Designing a minibinder for phenazine biosynthesis like protein domain containing

The target is phenazine biosynthesis like protein domain containing.

Target sequence: MKLPIFTVDAFTAKAFHGNPAAVCLLENKLDEDMHQKIAREMNLSETAFIRKLHPTDNFTQSSCFGLRWFTPATEVPLCGHATLASAAVLFYKIKNVNSTLTFVTLSGELTARRAQDGIILDLPLYPTHPQDFHEVDDLIKTAIGDTLVQDIRYSPDTRKLLVRLSDTYKRSFLENLKVNTQNLLQVENTGKVKGLILTLKGEPGGQSQAFDFYSRYFAPWVGVAEDPVTGSAHAVLSSYWSQQLGKKDMHAFQCSCRGGELEISLRPDGRVDIRGGTAIVLEGTLTA

Starting binder: GKEEEIAALDEEQEEAEEELEKENEKIQKAFDKELDRLKKDDDADDDAYDRLFYAKLRAYGQYSNAMFQIRYTFYKLKKAVRQ

Folding the sequences together gives this model.
């Protein structure tokens, strides 16, 4: 069969930065095992599959679609950057007529809105809880050695472990930190942790181009050593940093080698708006 | 012995955590009372409620950081006793 397929760099206006995702349009149902096989073949952070919900839907006129996301190793319940990429394909390549798209996903309904300077995702906001050191001390020491830690939180909804580095560190420390992802599956193999968030408090206000916080994200448990820019991790980071900074609007930077910017706005209804740019890099046809 | 030292540390930790929790409850209740007042005030600035709500979140964030430091400090102390 032949499937339309795209690659999109998410959370960046420039090609070859941000987080690449594959986006596949499903006119008809795809065999269940084929999703994972295609994602493995594409070998990007995630491959997204956009499907019609009703036989009368079409990708130009409909406002509501099914959306699923796969790493090369497994399906994930939420992926912000691949959702952003999916909306970009629909808005910019397919020329969908709507200004708002709704995606039906494993994490519920998500919306993506066209904005002047990017696309706004409507994502869940996931709380964090204090995390007992006994359960994660070996994991953290394996990952980052003797790096000073200021706080440790866990998101049970997403199974992400959040580790805040000491406020004494600068952005460049996080950027250059060597993180041991090779041995993390050996240390944590119970299924509790599916992602490790390293985060750092940003610069005090009053500095031009200052970010409120920085992050890096590692998910070897789902087949991704380091993810360049992780929208779904920001559903967790937003909850944490909003509480820590007392702010509803935040500017974030994920400090991978590709880098990425996220604009965050907490909503009164308990969800979060995350805005990012996109660059569509590749368009073609997948032959299966 | 070591068991008695651990038990003393456990009690000391519990006391520190309880004191911090009571302080946070007092602070959070004070914020909730003022938020209720602003919600009922037809003349209140729309942004006033939001500013106070996020101040409440920041106060909780400060509490949670202090709680982490208590737990981490006593974790290290108890680990040193067991070695």
């Amino acid at each position: 069969m032949k499937l339309p397929i795209f690659t999109v760099d998410a959370f960046t206006a420039k090609a070859f930065h941000g987080n690449p995702a594959a986006v596949c349009l499903l006119e008809n149902k795809l065999d269940e095992d084929m999703h994972q096989k295609i994602a493995r073949e594409m070998n990007l952070s995630e491959t997204a599959f956009i499907r019609k919900l009703h036989p009368t839907d079409n990708f130009t006129q409909s406002s509501c679609f099914g959306l699923r996301w796969f790493t090369p190793a497994t399906e994930v319940p939420l992926c912000g950057h691949a959702t952003l990429a999916s909306a970009a394909v629909l808005f910019y390549k397919i020329k969908n007529v709507n200004s708002t798209l709704t995606f039906v996903t494993l994490s519920g309904e998500l919306t993506a809105r066209r904005a002047q300077d990017g696309i706004i995702l409507d994502l869940p906001l996931y709380p964090t809880h204090p995390q007992d050191f006994h359960e994660v001390d070996d994991l953290i020491k394996t990952a980052i050695g003797d790096t000073l830690v200021q706080d440790i939180r866990y998101s049970p909804d997403t199974r992400k472990l959040l580790v805040r580095l000491s406020d004494t560190y600068k952005r460049s420390f996080l950027e250059n930190l060597k993180v041991n992802t090779q041995n993390l599956l050996q240390v944590e193999n119970t299924g509790k942790v599916k992602g490790l968030i390293l985060t750092l408090k940003g610069e005090p206000g009053g500095q031009s181009q200052a970010f409120d916080f920085y992050s890096r994200y590692f998910a070897p448990w789902v087949g991704v050593a380091e993810d360049p820019v992780t929208g779904s991790a920001h559903a967790v980071l937003s909850s944490y940093w909003s509480q820590q900074l007392g702010k509803k609007d935040m500017h974030a930077f994920q400090c991978s080698c590709r880098g990425g910017e996220l604009e965050i706005s907490l909503r009164p209804d308990g969800r979060v708006d995350i805005r990012g740019g996109t660059a569509i890099v590749l368009e073609g046809t997948l032959t299966a | 012995g070591k068991e008695e030292e651990i038990a003393a540390l456990d009690e000391e930790q519990e006391e520190a955590e309880e004191e911090l929790e009571k302080e946070n409850e007092k602070i959070q209740k004070a914020f909730d009372k003022e938020l209720d007042r602003l919600k009922k005030d037809d003349d209140a600035d729309d942004d006033a409620y939001d500013r106070l709500f996020y101040a409440k979140l920041r106060a909780y964030g400060q509490y949670s950081n202090a709680m982490f430091q208590i737990r981490y400090t006593f974790y290290k102390l108890k680990k040193a006793v067991r070695q």

Every structure and binding outcome described here is a computational prediction, not a measurement.

What does the edit D50E do to the starting design, our first reference? D50, in the binder's second helix, forms a salt bridge with K248 in a target loop.

Prediction: The design ranks far worse, and no reliable bound pose emerges. Glutamate keeps the charge but is one carbon longer, so reach may matter here, though there are no dependable contacts to confirm it.

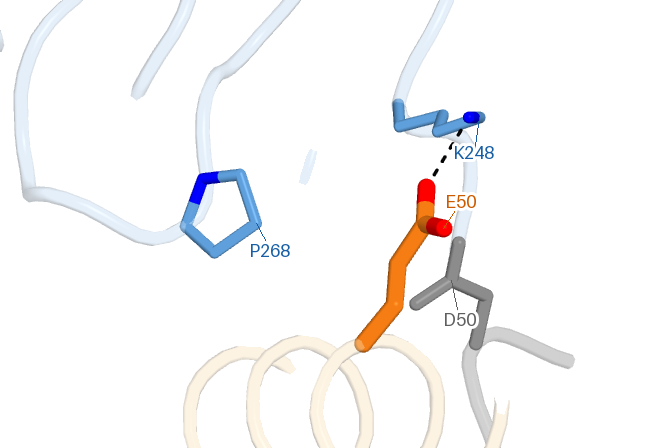
D50E near target K248 and P268, with the old side chain in gray, the new one in orange and the target's residues in blue. Dashes in these pictures mark polar contacts in a single prediction; the description keeps to bonds found in a majority of the models.

How does Y54S fare? One helical turn along, the binder's Y54 rests against the target loop made of G246, K247 and K248.

Prediction: This edit is predicted to be beneficial, and the design becomes the reference. Serine only grazes G246 and K248, but the binder's D50 and F53 now pack against K248, and its L57 against S242. Elsewhere, binder R58 loses touch with target L245, and binder F68 and Q69 with target Q150. Removing the bulky ring probably lets the neighboring residues settle closer to the loop.

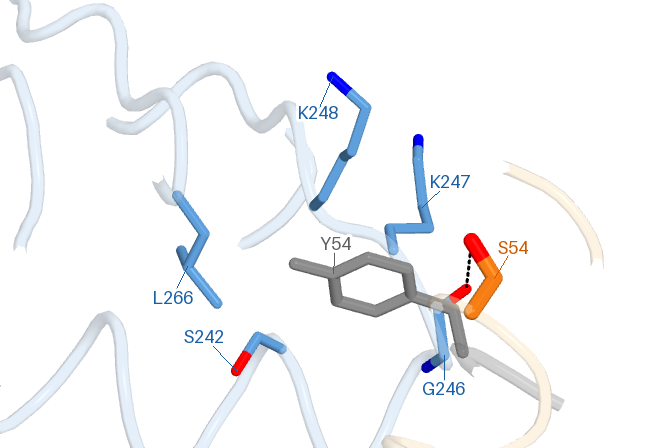
Y54S with target S242, G246, K247, K248 and L266.

What about F53Y? In the reference, the binder's F53 lies against target K248.

Prediction: The design ranks worse, so phenylalanine stays. Y53 makes no lasting contact with the target. Binder D50 also loses its packing on K248, and L57 its packing on S242 and Q243, despite new contacts with target L245 and Q150. The added hydroxyl may be hard to accommodate and so shift the helix.

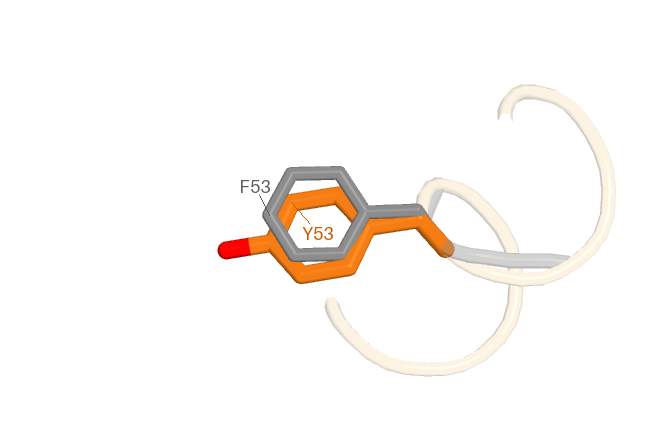
F53Y, with the earlier binder superimposed on the new pose and no target residue near enough to draw.

What happens with Y75E? Toward the far end of the same binder helix, Y75 packs against F133 and H134 in a target helix.

Prediction: A large predicted loss follows, and the edit is dropped. Glutamate touches H134 and hydrogen bonds to it, but no longer covers F133. A polar bond apparently cannot replace a broad ring lying on a hydrophobic surface.

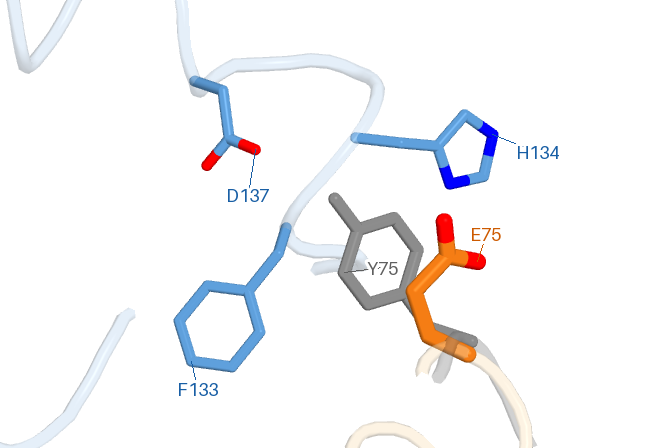
Y75E with target F133, H134 and D137.

What is the effect of S64Q? The binder's S64, midway along the helix, hydrogen bonds to R153 on a target strand.

Prediction: The edit is predicted to be neutral, and the reference keeps serine. Glutamine retains the bond to R153, packs against target P130 and reaches the backbone of T128 with a hydrogen bond. The cost of holding a longer, flexible side chain in place may cancel those additions.

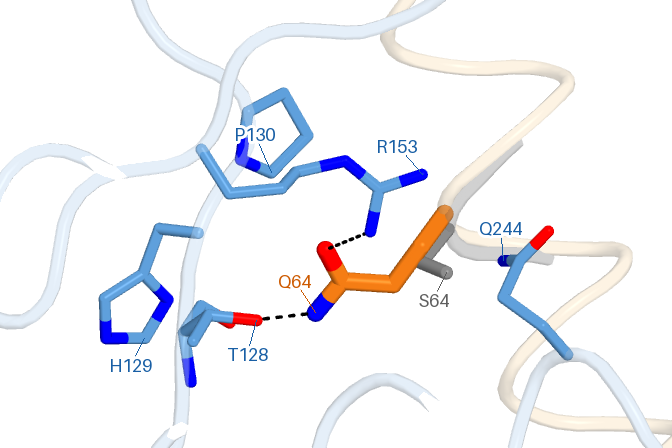
S64Q with target T128, H129, P130, R153 and Q244.

How does the complex respond to L57F? The binder's L57 nestles among target S242, Q243, K248 and L266, where a helix, a loop and a strand meet.

Prediction: Phenylalanine is predicted to destabilize the complex severely, leaving no trustworthy pose, and leucine is kept. The site probably demands a particular shape that a large, rigid ring cannot match.

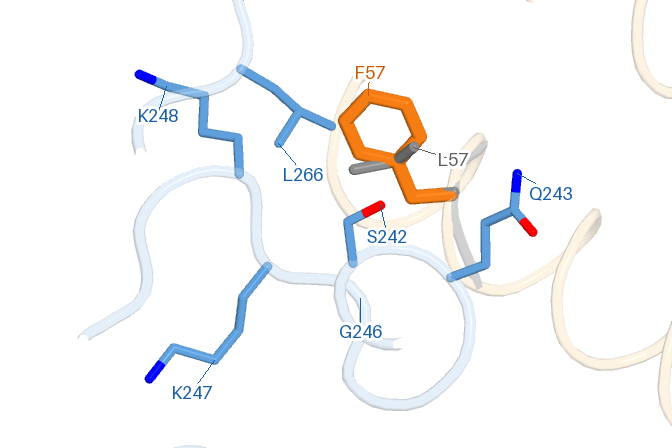
L57F, superimposed on the earlier design's pose, with target S242, Q243, G246, K247, K248 and L266.

What does Y75H do? The binder's tyrosine that lies across target F133 and H134 becomes histidine.

Prediction: The design ranks far worse and is set aside, with its placement on the target uncertain. Histidine is aromatic, but smaller and more polar than tyrosine. Together with Y75E, this suggests that the patch needs a large, mostly nonpolar face.

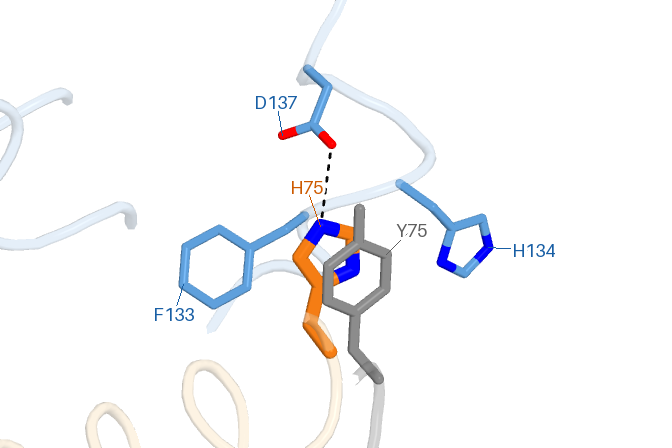
Y75H with target F133, H134 and D137.

What about G61D? The binder's G61 makes only glancing contact with Q243 and Q244 on a target helix.

Prediction: Aspartate is predicted to diminish binding sharply, and no convincing pose is found. Glycine remains. Its lack of a side chain probably lets the two helices approach closely, whereas aspartate would put bulk and charge into that narrow gap.

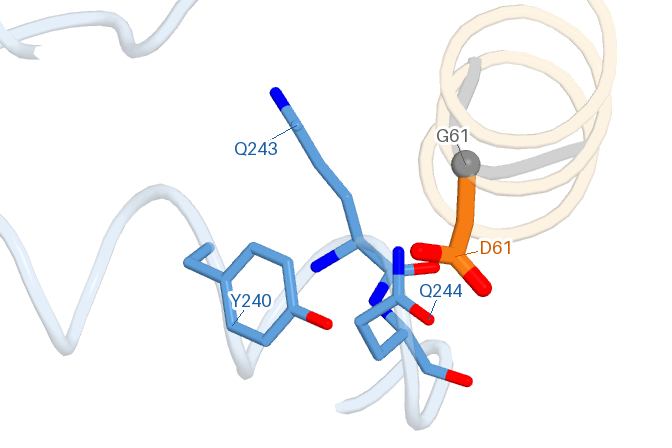
G61D, superimposed on the earlier design's pose, with target Y240, Q243 and Q244.

How does Y72K fare? The binder's Y72, a turn away from Y75, also packs against target F133.

Prediction: The result is a predicted gain, and the new reference carries Y54S+Y72K. The lysine has no persistent contact with the target in this model, so the contacts do not explain the improvement. With binder F68 and Y75 already on F133, this ring may be dispensable.

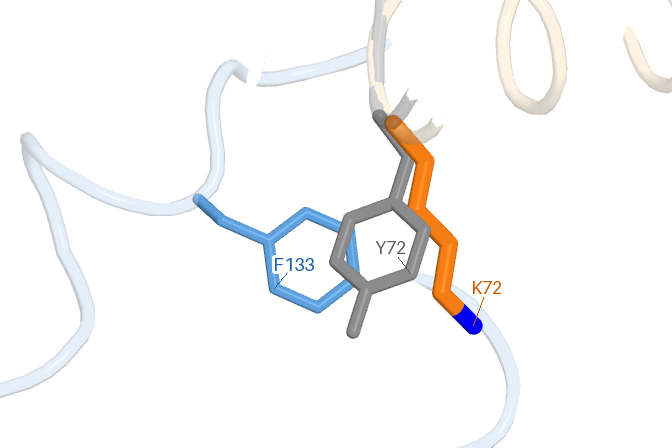
Y72K beside target F133.

What happens with N65T? The binder's N65 hydrogen bonds to target R153 and Q244, linking a strand and a helix.

Prediction: Threonine ranks far worse and is not kept. It holds on to Q244 but loses R153. The salt bridge from binder D50 to target K248 also disappears, as does the packing of binder F68 on target P130. Threonine likely lacks the reach and bonding geometry that let asparagine's amide serve both partners.

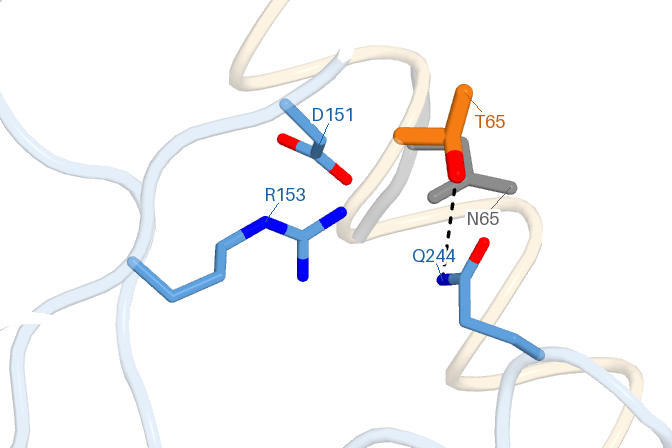
N65T with target D151, R153 and Q244.

What is the effect of L57M? Methionine replaces the binder's leucine that sits among target S242, Q243, K248 and L266.

Prediction: The edit is predicted to be strongly deleterious and yields no dependable pose, so the reference is unchanged. Since phenylalanine also ranks far worse, hydrophobicity alone seems insufficient. The site appears to suit leucine's compact, branched shape.

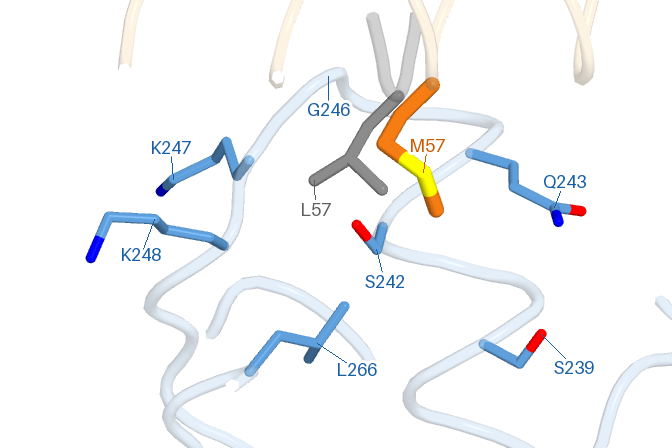
L57M with target S239, S242, Q243, G246, K247, K248 and L266.

What does S64E do? The binder's S64 still hydrogen bonds to target R153, and the edit puts a negative charge at this position.

Prediction: The predicted loss is large, with no well-defined pose, and serine stays. Glutamine is of similar size and is tolerated, so the charge is the likelier cause. A carboxylate is costly to strip of water, even beside an arginine.

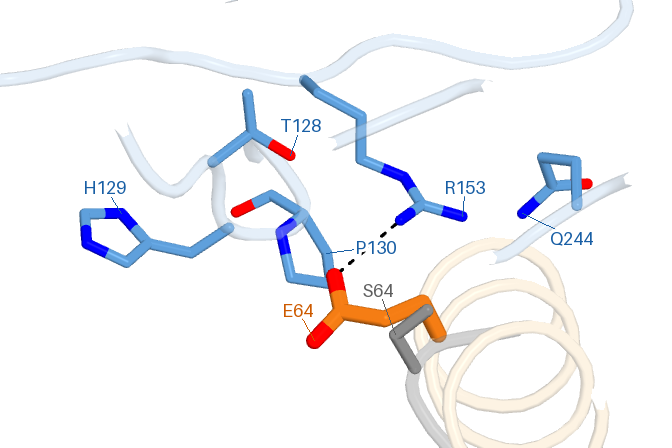
S64E with target T128, H129, P130, R153 and Q244.

How does R71K fare? In the reference, the binder's R71 hydrogen bonds to the backbone of P130 in a target loop.

Prediction: Lysine is predicted to boost binding, and the reference now carries Y54S+R71K+Y72K. K71 packs against P130 and forms a salt bridge with target D132, although binder D50 loses its salt bridge to K248. Lysine seems to fit this loop well, laying its carbon chain on the proline while its charged tip meets the aspartate.

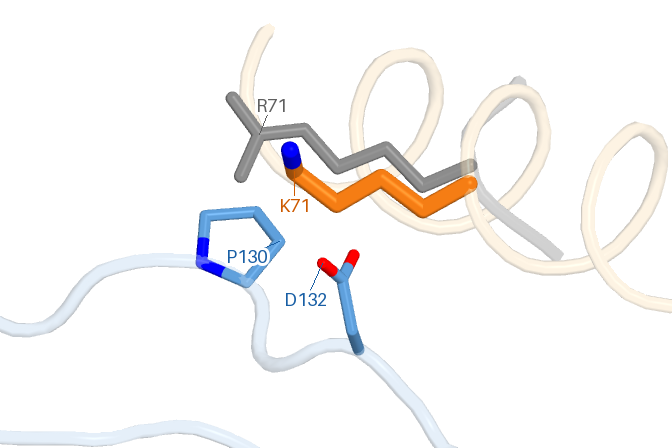
R71K with target P130 and D132.

What does S64E do with K71 in place? The serine being replaced again hydrogen bonds to target R153.

Prediction: The design ranks far worse than the reference and is discarded. This time glutamate packs against R153 and forms a salt bridge with it. Binder S54, L57 and R58 gain contacts with target G246, Q243 and L245, respectively, but binder D50 and F53 lose their packing on K248, and F53 also leaves L266. The charged pair may form at the price of shifting the helix, on top of the cost of shedding water.

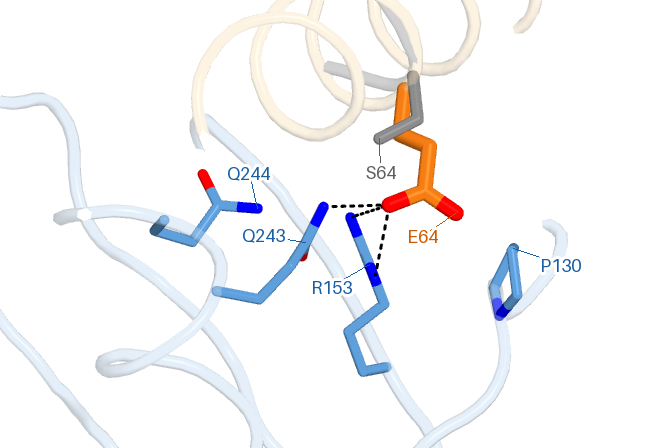
S64E, with the earlier binder superimposed on the new pose, beside target P130, R153, Q243 and Q244.

The best design overall is Y54S+R71K+Y72K. It ranks far better than the start, and its interface is predicted with confidence.

Final binder: GKEEEIAALDEEQEEAEEELEKENEKIQKAFDKELDRLKKDDDADDDAYDRLFSAKLRAYGQYSNAMFQIKKTFYKLKKAVRQ

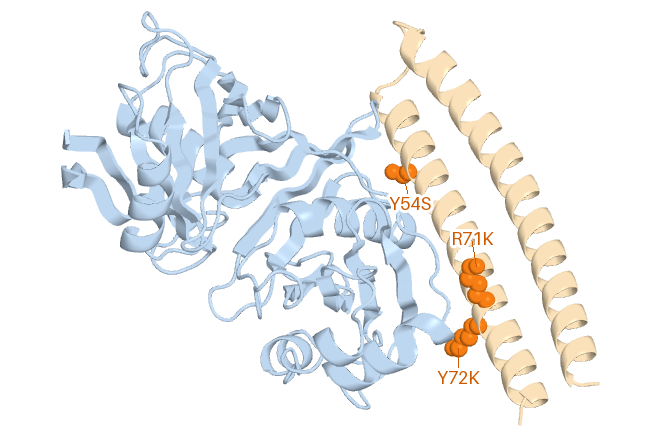
The whole final complex, with the target in pale blue, the binder in pale orange and the side chains that differ from the start as orange spheres.

What does this target want from a binder? The predictions favor one face of the binder's second helix, running from target K248 to F133. At the K248 end, they favor D50, F53 and especially L57, along with a small residue at 54, whose serine hydrogen bonds to the backbone of target G246 in the final model. In the middle, they favor glycine at 61, an uncharged polar residue at 64 facing target R153, and N65 to span R153 and Q244. At the other end, binder F68 and Y75 cover target F133, while K71 meets P130 and D132. Lysine is also preferred over tyrosine at 72, and packs against F133 in the final model.

The predictions argue against acidic residues at binder positions 61, 64 and 75, a smaller, more polar ring at 75, and seemingly mild edits such as D50E, F53Y, L57M and N65T. A new hydrogen bond or salt bridge is not enough for a predicted gain when packing is lost.